Side-chain choices for a minibinder against 3-HSA hydroxylase

The surface this binder covers on the 3-HSA hydroxylase oxygenase from an unclassified Psychrobacter has two parts: a helical face rich in aromatic and aliphatic side chains, and neighboring strands with backbone available for pairing. The 65-residue binder lays two helices over the first and runs its extended N-terminal segment along the second.

Target sequence: MNDISSAEITTLPSNAANKIYASAIMFRDETESARKIAPVVVNKLSEFALFRIGLPKSLGGWAGNPIETLKTYETLASAEASVAWIVWNNHLACTFGRFLDESSMKEVYSDPSHIYANSARPEGVAQTVDNGYMVSGQWTLVSGCQLADWFVLRCLVISEGSPTTLGPGANLKLFFYSQERCKNH

Starting binder: MIDDSRNSVDFRDIDPDELEAFIDLNFDVYGERLLGRYLSEEQREEFREMKAALREEVGRLRAAR

Predicted structure:
């Protein structure tokens, strides 16, 4: 039985989700009361690369197709909805990486133990300066995403003559920041 | 903080059709199965806000043409 299960884990992310199912249920009360995923469940999600479903296998992901991705979400959600929500949000953050050039994508996503999060709204500011941008902001992150190692953050780009608020003509930029760079507002 | 534009993407460099397809897959295909059966009302509101913000950006990109 265990040998078959091990082989299944190497082939499909939905099978890996089945391996976590019992743990997600077992720690459901801890997850609910703490309003964050229990550490045991987080460790299992990382171990089975379920924070990286959409990333290519060369980056430690599953290269998951839409059907397997849906099955994975449903399995996790049936055990604990907050787990599925956080995994979906992490997947969304990883999928934004498709807009990066190849070297940046490798820098952001190369560590298979990393967890990713994004913000719901473009709450940052990127002031244009001589050598790049002066970036600041306070972003509202999805509940339970304080475990993230990288953040995908949206900023309004401010330059001479450009809008200073969202609206027609506003220009936005995605920034992929490690947790170290995002300390304090 | 000064940023030299590494690990960043200007939305103006994104094809708005590609961004819309990204929204359709991640929110309408993947996300819809979470909303109807599993998400709390708070999570549903966060989901709607994220989707709306990205759709507004698609609109801004198309209007800039």
């Amino acid at each position: 039985m265990n040998d078959i299960s091990s082989a299944e884990i190497t082939t499909l992310p939905s099978n890996a989700a089945n391996k976590i199912y019992a743990s997600a249920i077992m720690f459901r009360d801890e997850t609910e009361s703490a309003r964050k995923i229990a550490p045991v469940v987080v460790n299992k999600l990382s171990e089975f690369a379920l924070f990286r479903i959409g990333l290519p296998k060369s980056l430690g992901g599953w290269a998951g197709n839409p059907i397997e991705t849906l099955k994975t979400y449903e399995t996790l959600a049936s055990a604990e909805a907050s787990v599925a929500w956080i995994v979906w949000n992490n997947h969304l953050a990883c999928t934004f990486g498709r807009f990066l050039d190849e070297s940046s994508m490798k820098e952001v996503y190369s560590d298979p133990s990393h967890i990713y999060a994004n913000s719901a709204r473009p709450e940052g500011v990127a002031q244009t300066v001589d050598n790049g941008y002066m970036v600041s902001g306070q972003w509202t992150l999805v509940s339970g995403c304080q475990l993230a190692d990288w953040f995908v953050l949206r900023c309004l780009v401010i330059s001479e003559g450009s809008p200073t608020t969202l609206g027609p003509g506003a220009n936005l930029k995605l920034f992929f920041y490690s947790q170290e760079r995002c300390k304090n507002h | 903080m000064i940023d030299d534009s590494r690990n960043s993407v200007d939305f103006r460099d994104i094809d708005p059709d590609e961004l819309e397809a990204f929204i359709d897959l991640n929110f309408d295909v993947y996300g819809e199965r979470l909303l109807g059966r599993y998400l709390s009302e708070e999570q549903r509101e966060e989901f709607r806000e994220m989707k709306a913000a990205l759709r507004e950006e698609v609109g801004r990109l198309r209007a800039a043409r």

All structures and binding effects described here are computed rather than measured. Each variant is made from, and compared with, the best design so far, called the reference, which is initially the starting binder. Edits always refer to binder positions.

1. E18D+A53D changes both helices. E18 rests against target F99, while A53 only grazes target A120, P122 and R154. What the pair produces is essentially unaltered predicted binding, so the reference stays. D18 has no steady target contact, whereas D53 forms a salt bridge with target R121 and lies against P122. A gain might be offsetting a loss, or both changes might matter little.

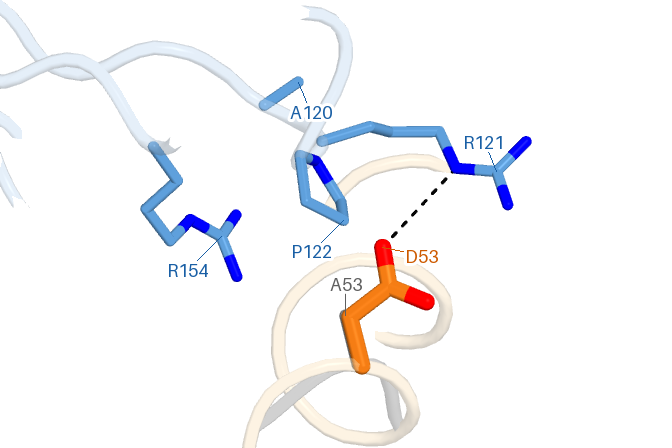
A53D beside target A120, R121, P122 and R154, with the old side chain in gray, the new one in orange and target residues in blue. Dashes in these pictures mark polar contacts in a single prediction; the text follows the consensus of the predictions, so the two can differ.

2. E18D alone shortens the glutamate that lies against target F99 by one carbon. Our model estimates that binding does not change, and the edit is not kept. The aspartate again has no lasting contact with the target. That contact therefore looks dispensable, which also suggests that the salt bridge in variant 1 adds little.

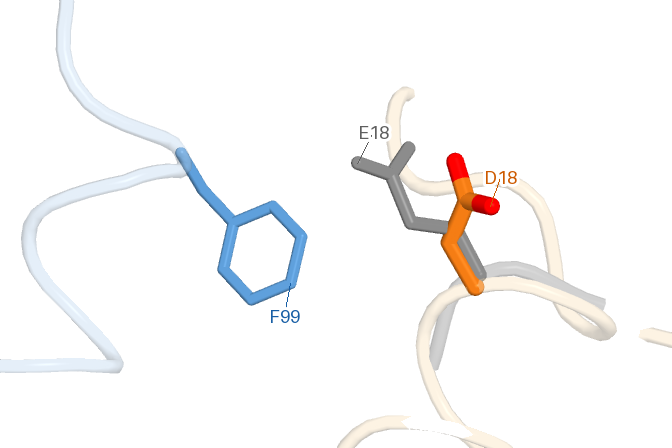
E18D shown with target F99.

3. L25M puts a more flexible hydrophobic residue in the first helix, where the leucine only brushes target P66. Computed binding is about the same, and L25 stays. The methionine finds no steady partner on the target, so this position is probably too peripheral for the swap to matter.

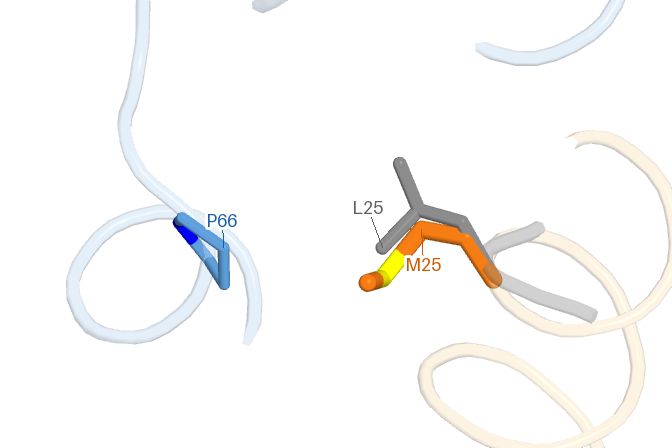
L25M shown with target P66.

4. F47L replaces a ring in the second helix that sits against target W85 and W88. The predicted result is tighter binding, and this variant becomes the reference. L47 touches the same two tryptophans. Elsewhere, binder R6 and S8 gain hydrogen bonds to target S104 and K173, respectively, and binder Y30 loses contact with target P66. The smaller leucine may let the helix settle more comfortably against the bulky indole rings, though its unchanged partners do not themselves explain the gain.

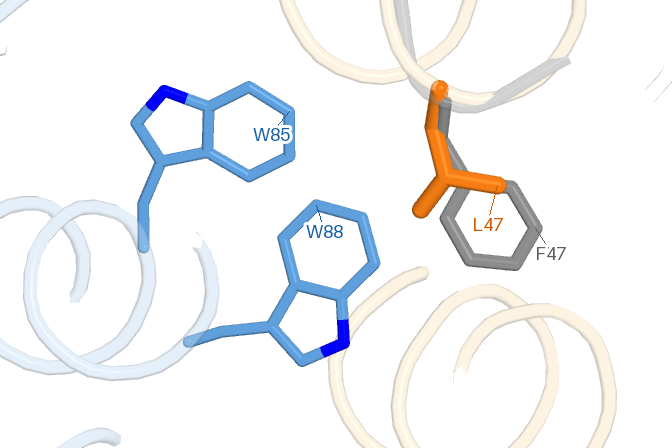
F47L with target W85 and W88.

5. V9I+L47D alters the binder's strand and its second helix. V9 touches target F99, L100, L174 and F176 and pairs with the L174 backbone, while L47 lies on target W85 and W88. Our model estimates far weaker binding, and neither edit is carried forward. I9 keeps all of the valine's contacts, but D47 hardly reaches the tryptophans, and binder M50 also loses target W88. The aspartate is the likelier cause, since a short, charged side chain covers aromatic surface poorly and is costly to take out of water. Neither edit is tested alone, however.

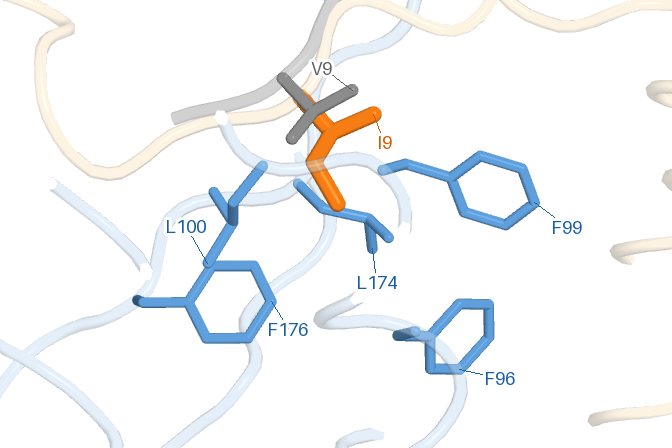
V9I among target F96, F99, L100, L174 and F176.

6. N26M changes a polar residue in the first helix that touches target L92 and hydrogen-bonds through its backbone to target W88. The computation gives tighter binding, so N26M joins F47L in the reference. M26 retains both interactions and adds side-chain packing against target W88 and H91. Nearby, binder Y30 gains contact with target H91, binder L35 meets target Y73, and binder Y38 hydrogen-bonds to target E74. A long, flexible, nonpolar side chain probably fills this largely hydrophobic patch better than a short amide, and it does so without giving up the backbone bond.

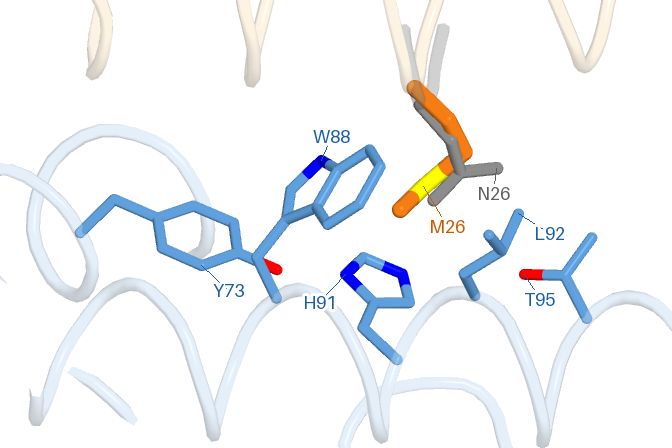
N26M with target Y73, W88, H91, L92 and T95.

7. N7Y edits a loop asparagine that hydrogen-bonds to target S104 and E107, touches V108 and pairs with the F176 backbone. What it produces is no appreciable change in predicted affinity, and N7 stays. The tyrosine keeps the bonds to target E107 and F176 and spreads over more surface, including W150, but no longer bonds to S104. Binder R6 also loses its salt bridge to target E107. The added packing may roughly repay the lost polar interactions.

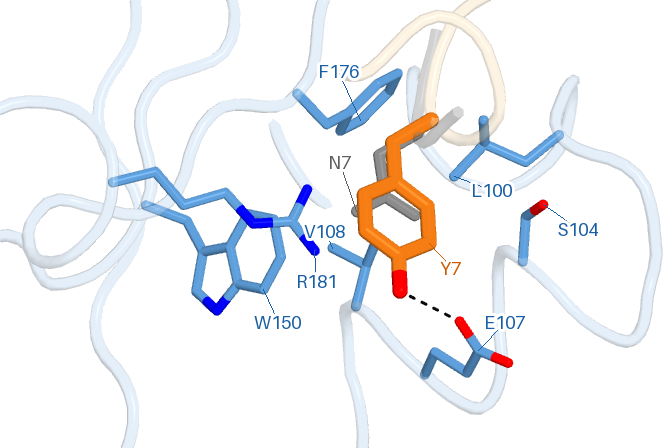
N7Y with nearby target residues, including S104, E107, V108, W150 and F176.

8. E46A trims a glutamate in the second helix that touches target V142 and S143 and hydrogen-bonds to both the side chain and backbone of that serine. Our model puts binding level with the reference, which is retained. The alanine gives up those interactions and touches target W85 instead. The glutamate's hydrogen bonds may be worth little overall, as often happens when water can satisfy the same groups.

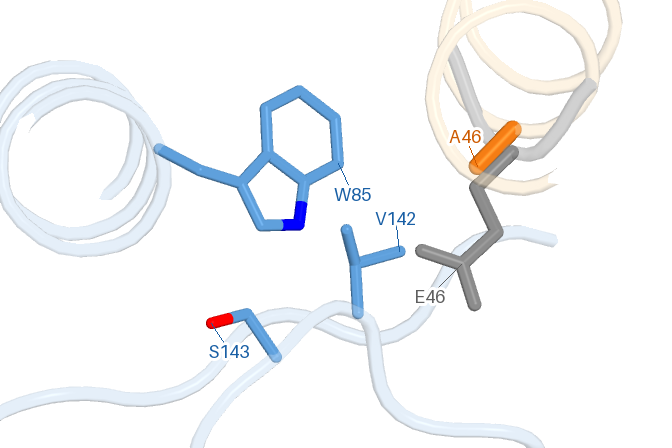
E46A with target W85, V142 and S143.

9. L39V+E46Y shrinks the leucine between the helices, which leans on target W85, and replaces the glutamate at target V142 and S143 with an aromatic residue. Computed binding is unaltered, and neither edit is kept. V39 only skims target W85, while Y46 lies against W85, W88, A120 and V142. Binder M50 loses target W88 and A120 and picks up R154. The tyrosine may thus be taking over surface the binder already covered.

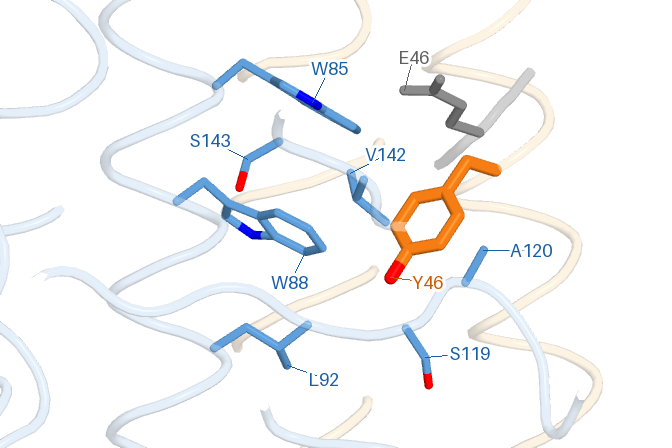
E46Y with surrounding target residues, including W85, W88, A120, V142 and S143.

10. I2E introduces a charge near the N-terminus, where the isoleucine contacts target Y177 and H185 and pairs with the V135 backbone. The predicted result is much the same binding, so the reference stands. E2 loses those contacts and makes a backbone hydrogen bond to target R181, with no steady salt bridge. A hydrophobic side chain seems unnecessary here, perhaps because the terminus can settle in more than one way.

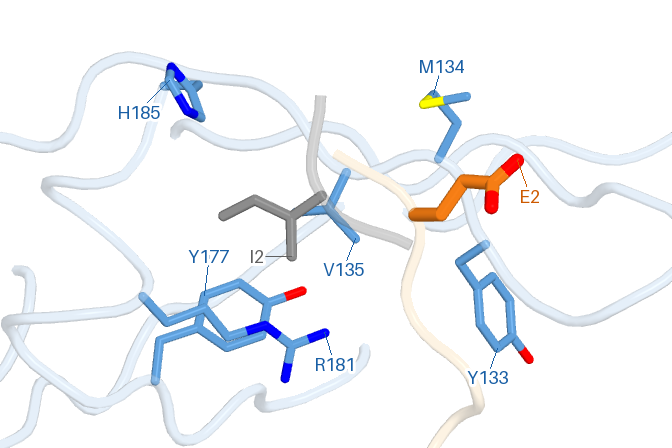
I2E with target Y133, M134, V135, Y177, R181 and H185.

11. R12K+L39F changes two loop residues, the arginine lying against target N171 and the leucine against target W85. Our model estimates no real change in binding, and the pair is set aside. K12 keeps only a glancing contact with target N171. F39 covers target A84 as well as W85, but binder M26 loses its packing against target W88. As in variant 9, a larger ring may gain surface at another residue's expense.

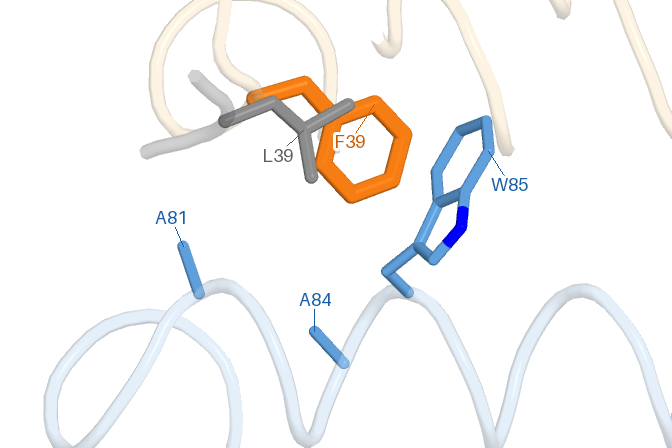
L39F with target A81, A84 and W85.

12. E18Y places an aromatic ring where the glutamate meets target F99. The computed affinity hardly moves, and E18 stays. The tyrosine touches the same phenylalanine and gains no other partner. Taken with E18D, this suggests that the position contributes little, whether its side chain is short and acidic or large and aromatic.

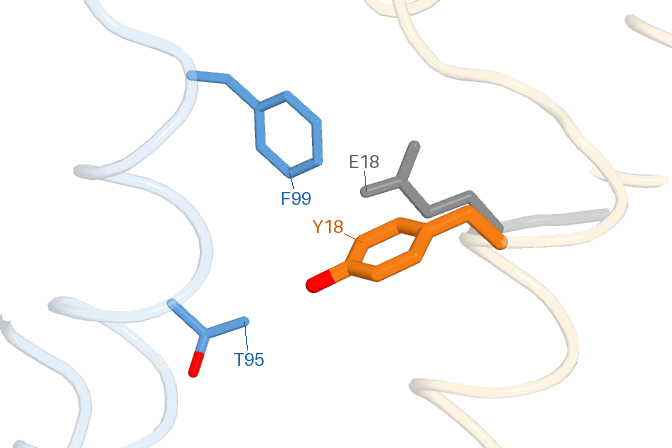
E18Y beside target T95 and F99.

13. I2S+Q43R replaces the isoleucine at target V135, Y177 and H185, along with a glutamine in the second helix that rests on target W85. What the pair produces is tighter predicted binding, and both edits enter the reference. S2 trades the isoleucine's contacts for a hydrogen bond to target R181, R43 stays on target W85, and binder L35 gains target A84. Serine may suit the polar neighbor, and arginine can lie favorably along an indole ring. Neither edit is isolated, though, and I2E also reached target R181 without a predicted benefit, so the credit belongs to the pair.

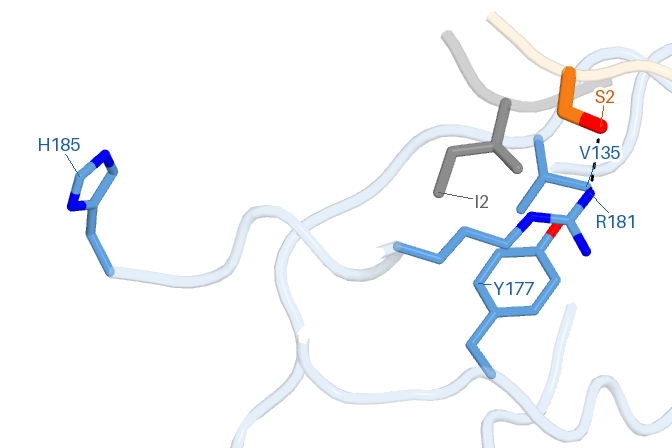
I2S with target V135, Y177, R181 and H185.

14. V9F+R12N enlarges the strand valine that touches target F99, L100 and L174, and shortens the arginine beside target N171. Our model estimates that binding is unchanged, so neither edit is adopted. F9 keeps the valine's contacts, including the backbone pairing, and also reaches target F96, while N12 hydrogen-bonds to target N171. Binder D4 gains bonds to target V135 and Y177 as binder D3 loses its pairing with target Y133. The segment appears to find a different but comparably good fit.

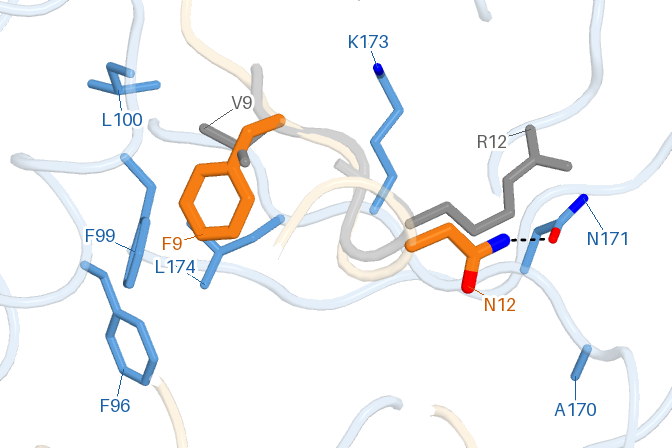
V9F+R12N with target residues including F96, F99, L100, N171 and L174.

15. F11V+F27V removes two rings. F11 contacts target R154, L172, K173 and L174 and pairs with the L172 backbone, while F27 sits on target W88 and L92. Computed binding is about the same, and the reference keeps both phenylalanines. V11 loses only target R154, whereas V27 is left just grazing target W88. Binder L19 gains target F96 as binder L54 leaves it, and binder A53 and L54 both meet target A120. Repacking of the helices may compensate for the missing bulk.

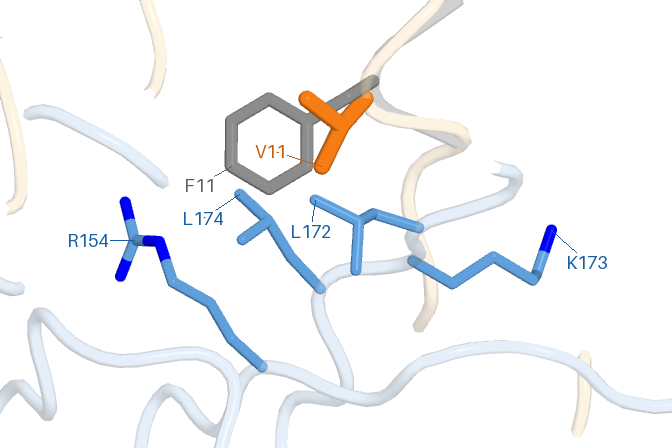
F11V with target R154, L172, K173 and L174.

The best design overall is variant 13, which carries I2S+N26M+Q43R+F47L relative to the start. It is predicted to bind far better than the starting binder, and its interface is modelled with confidence.

Final binder: MSDDSRNSVDFRDIDPDELEAFIDLMFDVYGERLLGRYLSEERREELREMKAALREEVGRLRAAR

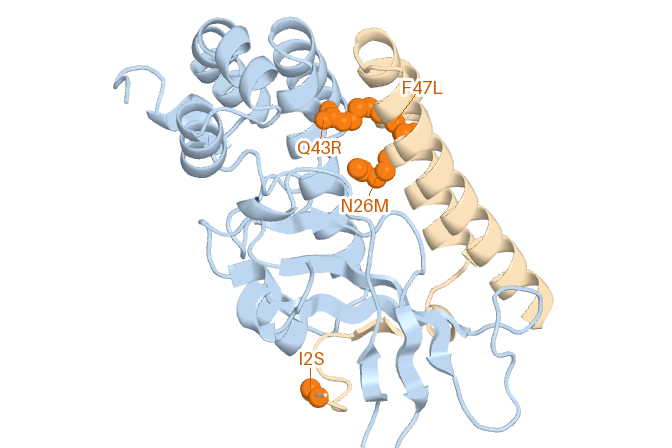
The final complex, with the target in pale blue, the binder in pale orange and the side chains that differ from the start as orange spheres.

What the predictions favor against this target is well-fitted nonpolar coverage of its W85, W88, H91 and L92. The clearest preferences in the binder are leucine over phenylalanine at 47 and methionine over asparagine at 26. Binder F22, Y30, L35 and M50 extend that coverage, although they are never varied. Serine at 2, near target R181, and arginine at 43, on target W85, are favored as a pair.

Along the target's strand, binder positions 7, 9 and 11 keep their backbone hydrogen bonds through every substitution tried. The predictions support preserving that pairing, with a hydrogen-bonding side chain at 7 and hydrophobic ones at 9 and 11, where size seems flexible. The edits at 12, 18, 25, 39, 46 and 53 bring no predicted gain, even when they add a salt bridge or more aromatic contact. The main thing to avoid is a short, acidic residue at 47, the likeliest source of the one large predicted loss.